The target is a SnoaL-like domain-containing protein from Photobacterium. Its site spans helices, strands and loops, mixing hydrophobic and charged side chains. The binder is a 119-residue nanobody, numbered sequentially rather than by an antibody scheme. All structures and binding outcomes here are computed; none is measured.

Target sequence: MDEDRQWILHWFHDVWANADGEWLQQLAAEPFHFHLPGGKSYTLSHSEYLNFVAIWCQRFRDVDFVIRDVIQEGDKTVVLYSCNATYSGGWVRIPAKKQQVEMTGMVYFKKCGGLITDCWLEDSSFDLYQQLTRYLD

Starting design: EVQLVESGGGVVQPGGSLRLSCAASGFTFSDYVMSWVRQAPGKGPEWVSWIDGKSGSTFYADSVKGRFTISRDNSKNTLYLQMNSLRPEDTALYYCATDGFYPGQVDSSSQGTLVTVSS

Folding the sequences together gives this model.
Amino acid sequence: MDEDRQWILHWFHDVWANADGEWLQQLAAEPFHFHLPGGKSYTLSHSEYLNFVAIWCQRFRDVDFVIRDVIQEGDKTVVLYSCNATYSGGWVRIPAKKQQVEMTGMVYFKKCGGLITDCWLEDSSFDLYQQLTRYLD
Amino acid sequence: EVQLVESGGGVVQPGGSLRLSCAASGFTFSDYVMSWVRQAPGKGPEWVSWIDGKSGSTFYADSVKGRFTISRDNSKNTLYLQMNSLRPEDTALYYCATDGFYPGQVDSSSQGTLVTVSS
Repeated sequence: MDEDRQWILHWFHDVWANADGEWLQQLAAEPFHFHLPGGKSYTLSHSEYLNFVAIWCQRFRDVDFVIRDVIQEGDKTVVLYSCNATYSGGWVRIPAKKQQVEMTGMVYFKKCGGLITDCWLEDSSFDLYQQLTRYLD
Repeated sequence: EVQLVESGGGVVQPGGSLRLSCAASGFTFSDYVMSWVRQAPGKGPEWVSWIDGKSGSTFYADSVKGRFTISRDNSKNTLYLQMNSLRPEDTALYYCATDGFYPGQVDSSSQGTLVTVSS
């Protein structure tokens, strides 16, 4: 990954996979806009975003992100990724049985002045739900 | 069985306040994210706020940030929403829910409590 794409590795491996606030501070504006699937958008401080990520990190262990493709145009970057992980609980109706899951998605980042101001996440959430619930009777 | 029962809705003038409550049973309340969702007349559900069980970390939709405060009392298995500076656009049926906002969480067993903000 060349230098103008190194921040992508830090976003996925440090900010997302480890809730790393020092890397978040270096990469993103404060506040910034976080956009979840279905058009759910939030204006977040860094501490608010880290709280969201920390919940995700409690639900998934042994997280292994793979960057599959990157498309960049000016201040816009789209990253296609996959992620393997072990589910460790956190949803009332889905008991933790160490389910192995593969998640896929795209993140669209928009920058201003070298800092991320917007982050859109679109992912395979329904497929994830199906993987998690096929152990339930 | 998971059961959620909310209360505290009513009619209030613009600028007023209300406090909603949600009594939870059938699961280990303190282990899970709890949230408030609302549905205004003629609109789809809108996620309002959530709160983590263990850390107490909170998160708010832009439309309510600074006016609403989510809280929980794990010893009483109760979730709260303090709504201040109410506006007519806050008029909605309000539900509490479990299982967080991801992926595609849609599990409120509550009937909802109606909040009407009008002169």

Initially, binder Phe27, Tyr32 and Thr98 gather around target Val92 in a loop, while binder Val33, Trp50 and Asp52 meet the target helix bearing Phe52 and Ile55. Each variant is compared with the working design, the best so far.

The predicted effect of T98G with G100Q is weaker binding. Without its side chain, binder residue 98 only grazes target Val92, and binder Gln100 finds no lasting partner. Binder Tyr102 also loses a backbone hydrogen bond to target Trp91. Either edit could be responsible, and neither is kept.

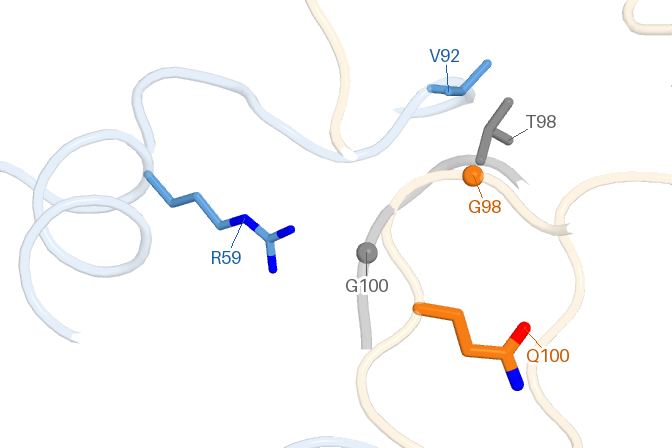
T98G and G100Q near target Arg59 and Val92, with old side chains gray, new ones orange and target residues blue. The close-ups each come from a single predicted structure, whose polar contacts are dashed; the text goes by what most predictions agree on, which may be fewer bonds.

One would expect the Y32G variant to bind much more weakly than the working design. The tyrosine lies against target Gly90, Trp91 and Val92, whereas glycine hardly reaches that loop, and the binder shifts. The ring probably helps seat the binder, and it stays.

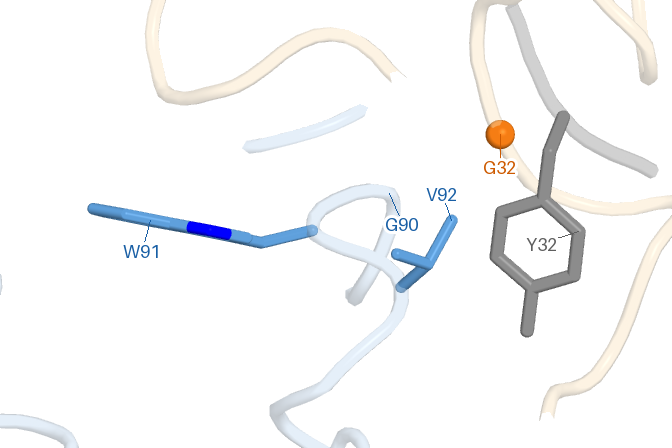
Y32G beside target Gly90, Trp91 and Val92.

In the model, K54G with S57R seems to leave complex formation about unchanged. Binder residue 54 has no stable contact in either form. Binder Arg57 gives up serine's hydrogen bond to target Asn51 but lies along Asn51 and Ala54, possibly an even trade. The pair is not adopted.

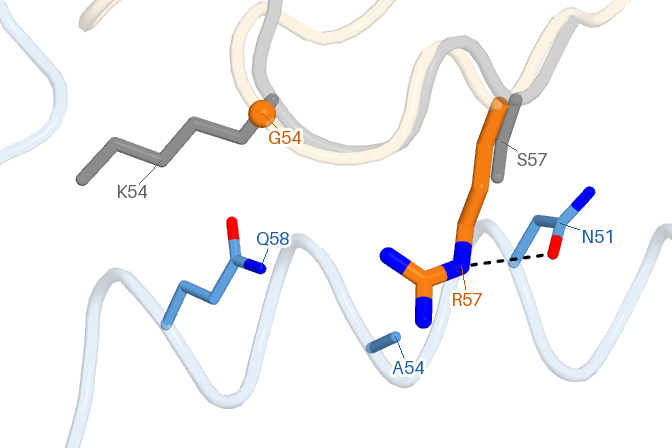
S57R and K54G near target Asn51, Ala54 and Gln58.

With F59T, the modelled complex seems about as tightly bound. The phenylalanine only brushes target Leu44, and threonine rests on target Phe52 instead, while binder residues 101 to 103 shed some contacts. The ring appears dispensable in this pose, but the working design is unchanged.

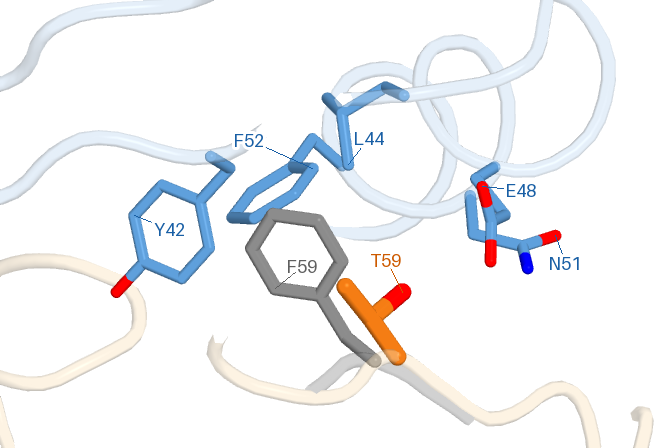
F59T among target Tyr42, Leu44, Glu48, Asn51 and Phe52.

The predicted effect of Y32T with D99W is that binding weakens. Binder Thr32 retains target Val92 but loses Gly90 and Trp91. Binder residue 99 leaves target Trp91 for Ile55 and a backbone hydrogen bond to Arg59. The pose moves, and binder Asp62 loses its hydrogen bonds to target Thr43. The gains apparently fall short of the losses, and both edits are dropped.

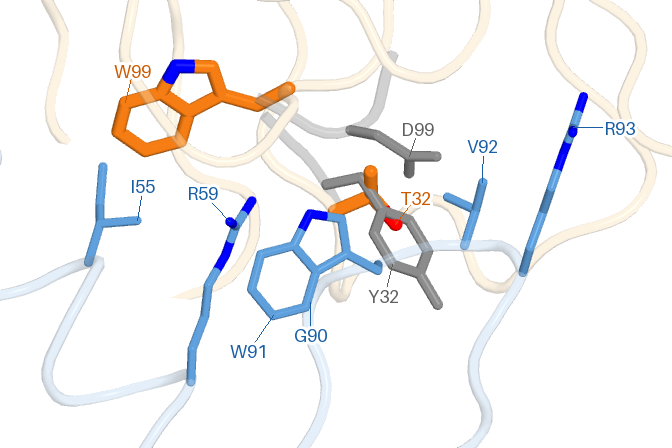
D99W and Y32T with target Ile55, Arg59 and the Gly90 to Arg93 loop.

The F27S variant is expected to bind far more weakly. Binder Phe27 leans on target Val92, and with serine the binder cannot be placed reliably. A small polar group is presumably a poor substitute at this hydrophobic contact, though the ring may also support the binder's own loop. Phe27 stays.

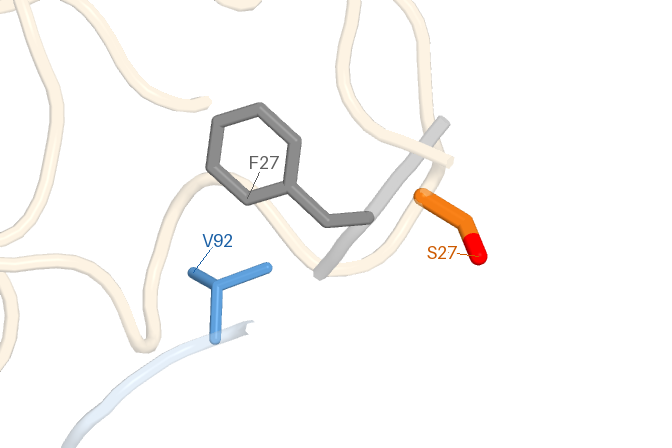
F27S near target Val92, with the variant laid onto the earlier design's pose.

Relative to the working design, Y32F with F101K is predicted to favor complex formation. Binder Phe32 still covers target Gly90 and Val92. As the pose shifts, binder residue 101 leaves target Leu36 and Phe52 to lie among Phe60, Trp91, Met103, Ser125 and Leu128, forming a salt bridge with Asp123 and a backbone hydrogen bond to Arg59. Lysine plausibly suits this pocket because its hydrocarbon stem passes nonpolar walls while its charged tip reaches the acid. This variant alone cannot separate the edits, and both enter the working design.

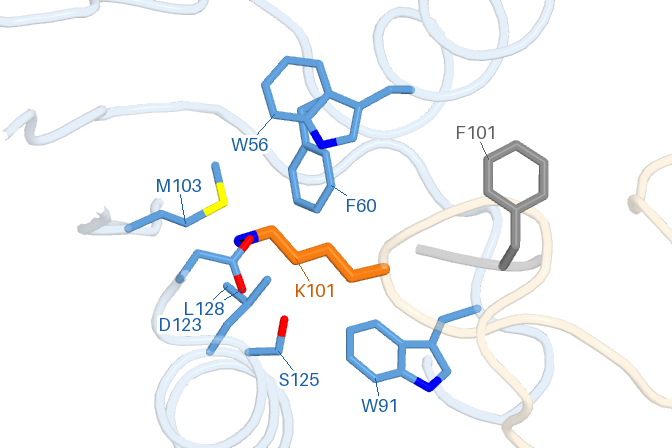
F101K among target Phe60, Trp91, Met103, Asp123 and Leu128, with the old binder laid onto the new pose.

With D52K, the computed complex seems much more loosely bound. Binder Asp52 sits against target Ile55, while the lysine variant yields no dependable pose. Greater length or reversed charge may be at fault, but there are no new contacts to judge by. Asp52 is retained.

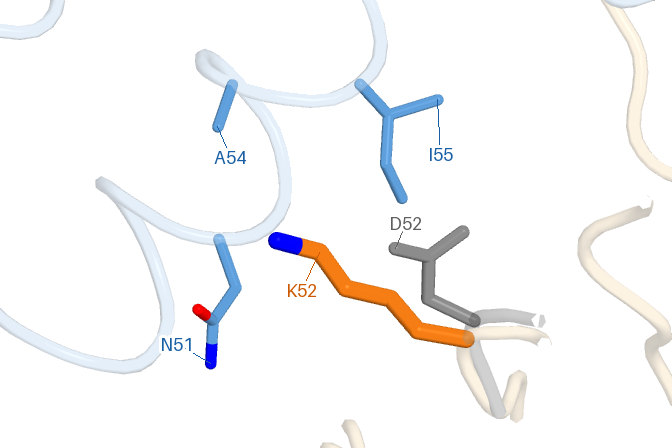
D52K near target Asn51, Ala54 and Ile55.

The predicted effect of W50I is much weaker binding. Binder Trp50 now rests on target Asn51 and Ile55, whereas isoleucine merely skims target Tyr42. Binder Phe59 also slips from target Tyr42 and Leu44. The broad indole seems to fill space that a smaller, branched side chain cannot, and the tryptophan is kept.

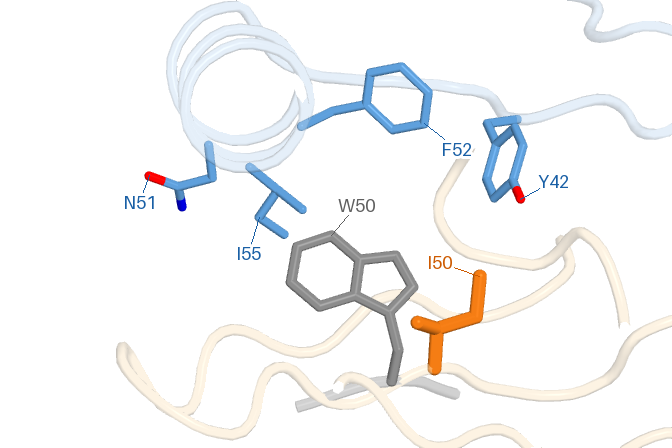
W50I with target Tyr42, Asn51, Phe52 and Ile55.

One would expect the S108Y variant to bind more tightly. Serine's hydrogen bond to target Arg93 gives way to tyrosine packing against that arginine, which binder Val2 now also touches. An aromatic ring suits arginine's flat, charged end, and this may outweigh the hydrogen bonds lost here and at target Arg59 and Trp91. S108Y joins the working design.

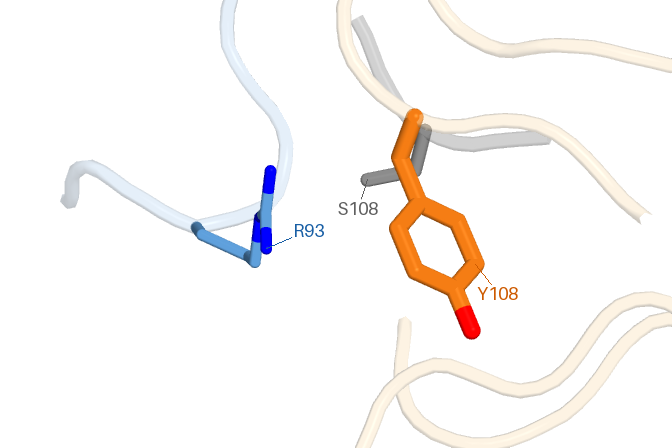
S108Y beside target Arg93.

Relative to this working design, the reversion K101F is predicted to disfavor complex formation. Phenylalanine settles on target Phe52, Ile55, Trp56 and Arg59, giving up the pocket and the salt bridge to Asp123. Because binder Phe32 is unchanged, this points to a contribution from the lysine itself, which stays.

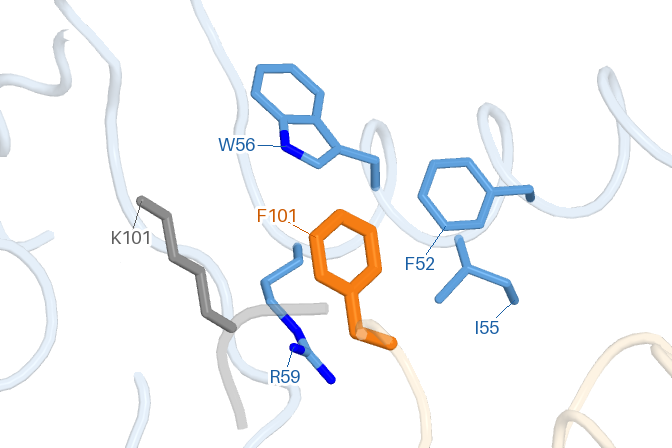
K101F with target Phe52, Ile55, Trp56 and Arg59, the old binder laid onto the new pose.

With F32I and S57H, the modelled complex seems far more loosely bound. Binder Ile32 holds target Val92 but not Gly90, while binder His57 adds a hydrogen bond to target Asn51. Binder Val2 and Val33 lose their contacts. Removing the ring at position 32 is a plausible cause, given Y32G, but the edits are not separated, and neither is kept.

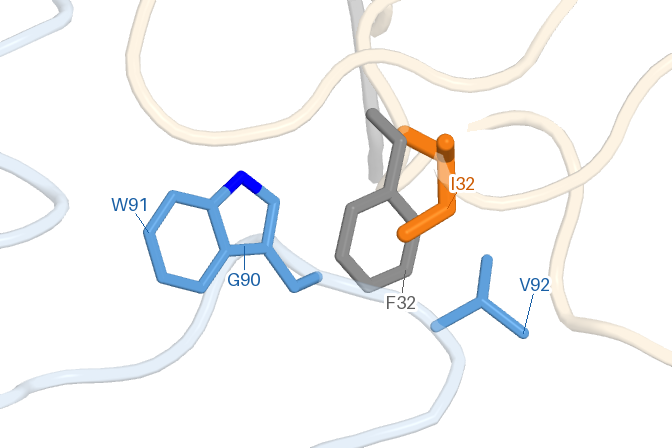
F32I beside target Gly90, Trp91 and Val92.

The predicted effect of F32Y with Q105L is that binding gets much weaker. Binder Tyr32 touches target Gly90 and Val92 just as phenylalanine does. Binder Leu105 cannot make glutamine's hydrogen bond to target Ser125 and meets target Lys40 instead. That lost bond may matter, although a cost from the restored hydroxyl cannot be excluded. Both edits are discarded.

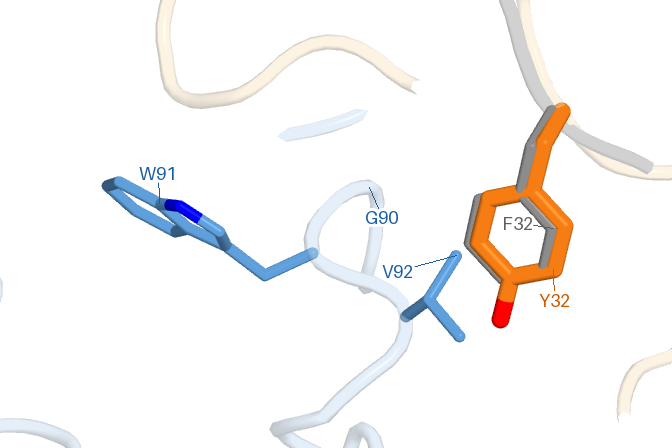
F32Y beside target Gly90, Trp91 and Val92.

The variant carrying V33Y and P103L is expected to bind far more weakly. Binder Tyr33 keeps valine's contact with target Ile55. Binder Pro103 nestles against target Phe52, Ile55 and Arg59, but leucine reaches only Phe52. Added bulk at 33 or the loss of proline could each contribute, and the working design stands.

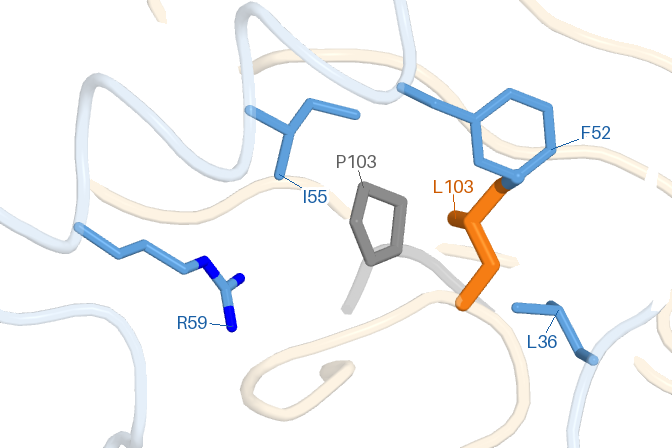
P103L with target Leu36, Phe52, Ile55 and Arg59.

On its own, P103M seems in the model to strongly disfavor complex formation. Like leucine, methionine keeps target Phe52 and loses Ile55 and Arg59. Hydrophobicity alone therefore appears insufficient: proline's compact ring may both fit the helix surface and hold the binder loop in shape. Pro103 remains.

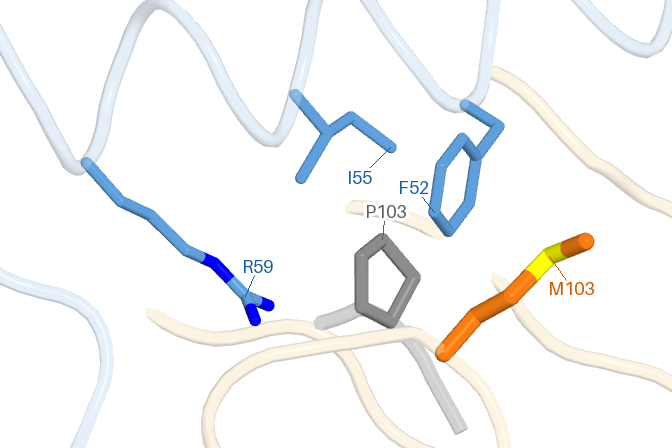
P103M with target Phe52, Ile55 and Arg59.

With K101S, the computed complex seems more loosely bound. Serine makes only glancing contact with target Leu36, Phe52 and Arg59, and the pocket contacts and Asp123 salt bridge disappear. Together with K101F, this suggests that the position needs both reach and positive charge. The edit is not kept.

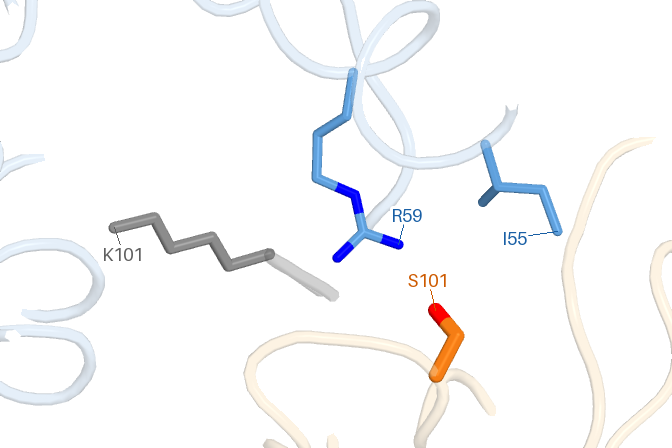
K101S near target Ile55 and Arg59, with the old binder laid onto the new pose.

The best design overall carries Y32F, F101K and S108Y. It is predicted to bind far better than the starting design, with a confidently modelled interface.

Final design: EVQLVESGGGVVQPGGSLRLSCAASGFTFSDFVMSWVRQAPGKGPEWVSWIDGKSGSTFYADSVKGRFTISRDNSKNTLYLQMNSLRPEDTALYYCATDGKYPGQVDYSSQGTLVTVSS

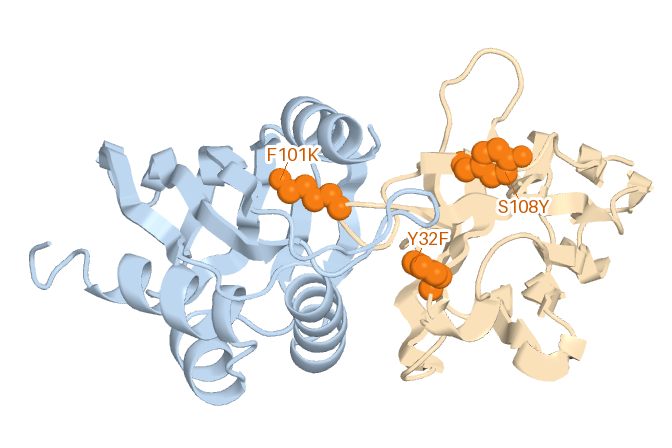
The final complex, with the target pale blue, the binder pale orange and the side chains changed by Y32F, F101K and S108Y as orange spheres.

For this target, the predictions favor a long, positive side chain at binder position 101 that crosses a largely hydrophobic pocket to target Asp123. Around it, binder Tyr102 and Gln105 hydrogen bond to target Asp123 and Ser125 respectively, and binder Asp99 pairs with target Arg59. The predictions also favor aromatic rings on the target loop: binder Phe27 and Phe32 against target Val92, and binder Tyr108 against target Arg93. Along the target helix bearing Ile55, the preferred binder residues are a broad Trp50, a short Asp52 and a rigid Pro103.

Binder positions 54, 57 and 59 appear tolerant, at least in the starting pose. The predictions argue against removing the rings at 27, 32 or 50, placing lysine at 52, putting a flexible hydrophobic side chain at 103, or replacing Lys101 with a residue that cannot reach and pair with the target's acid.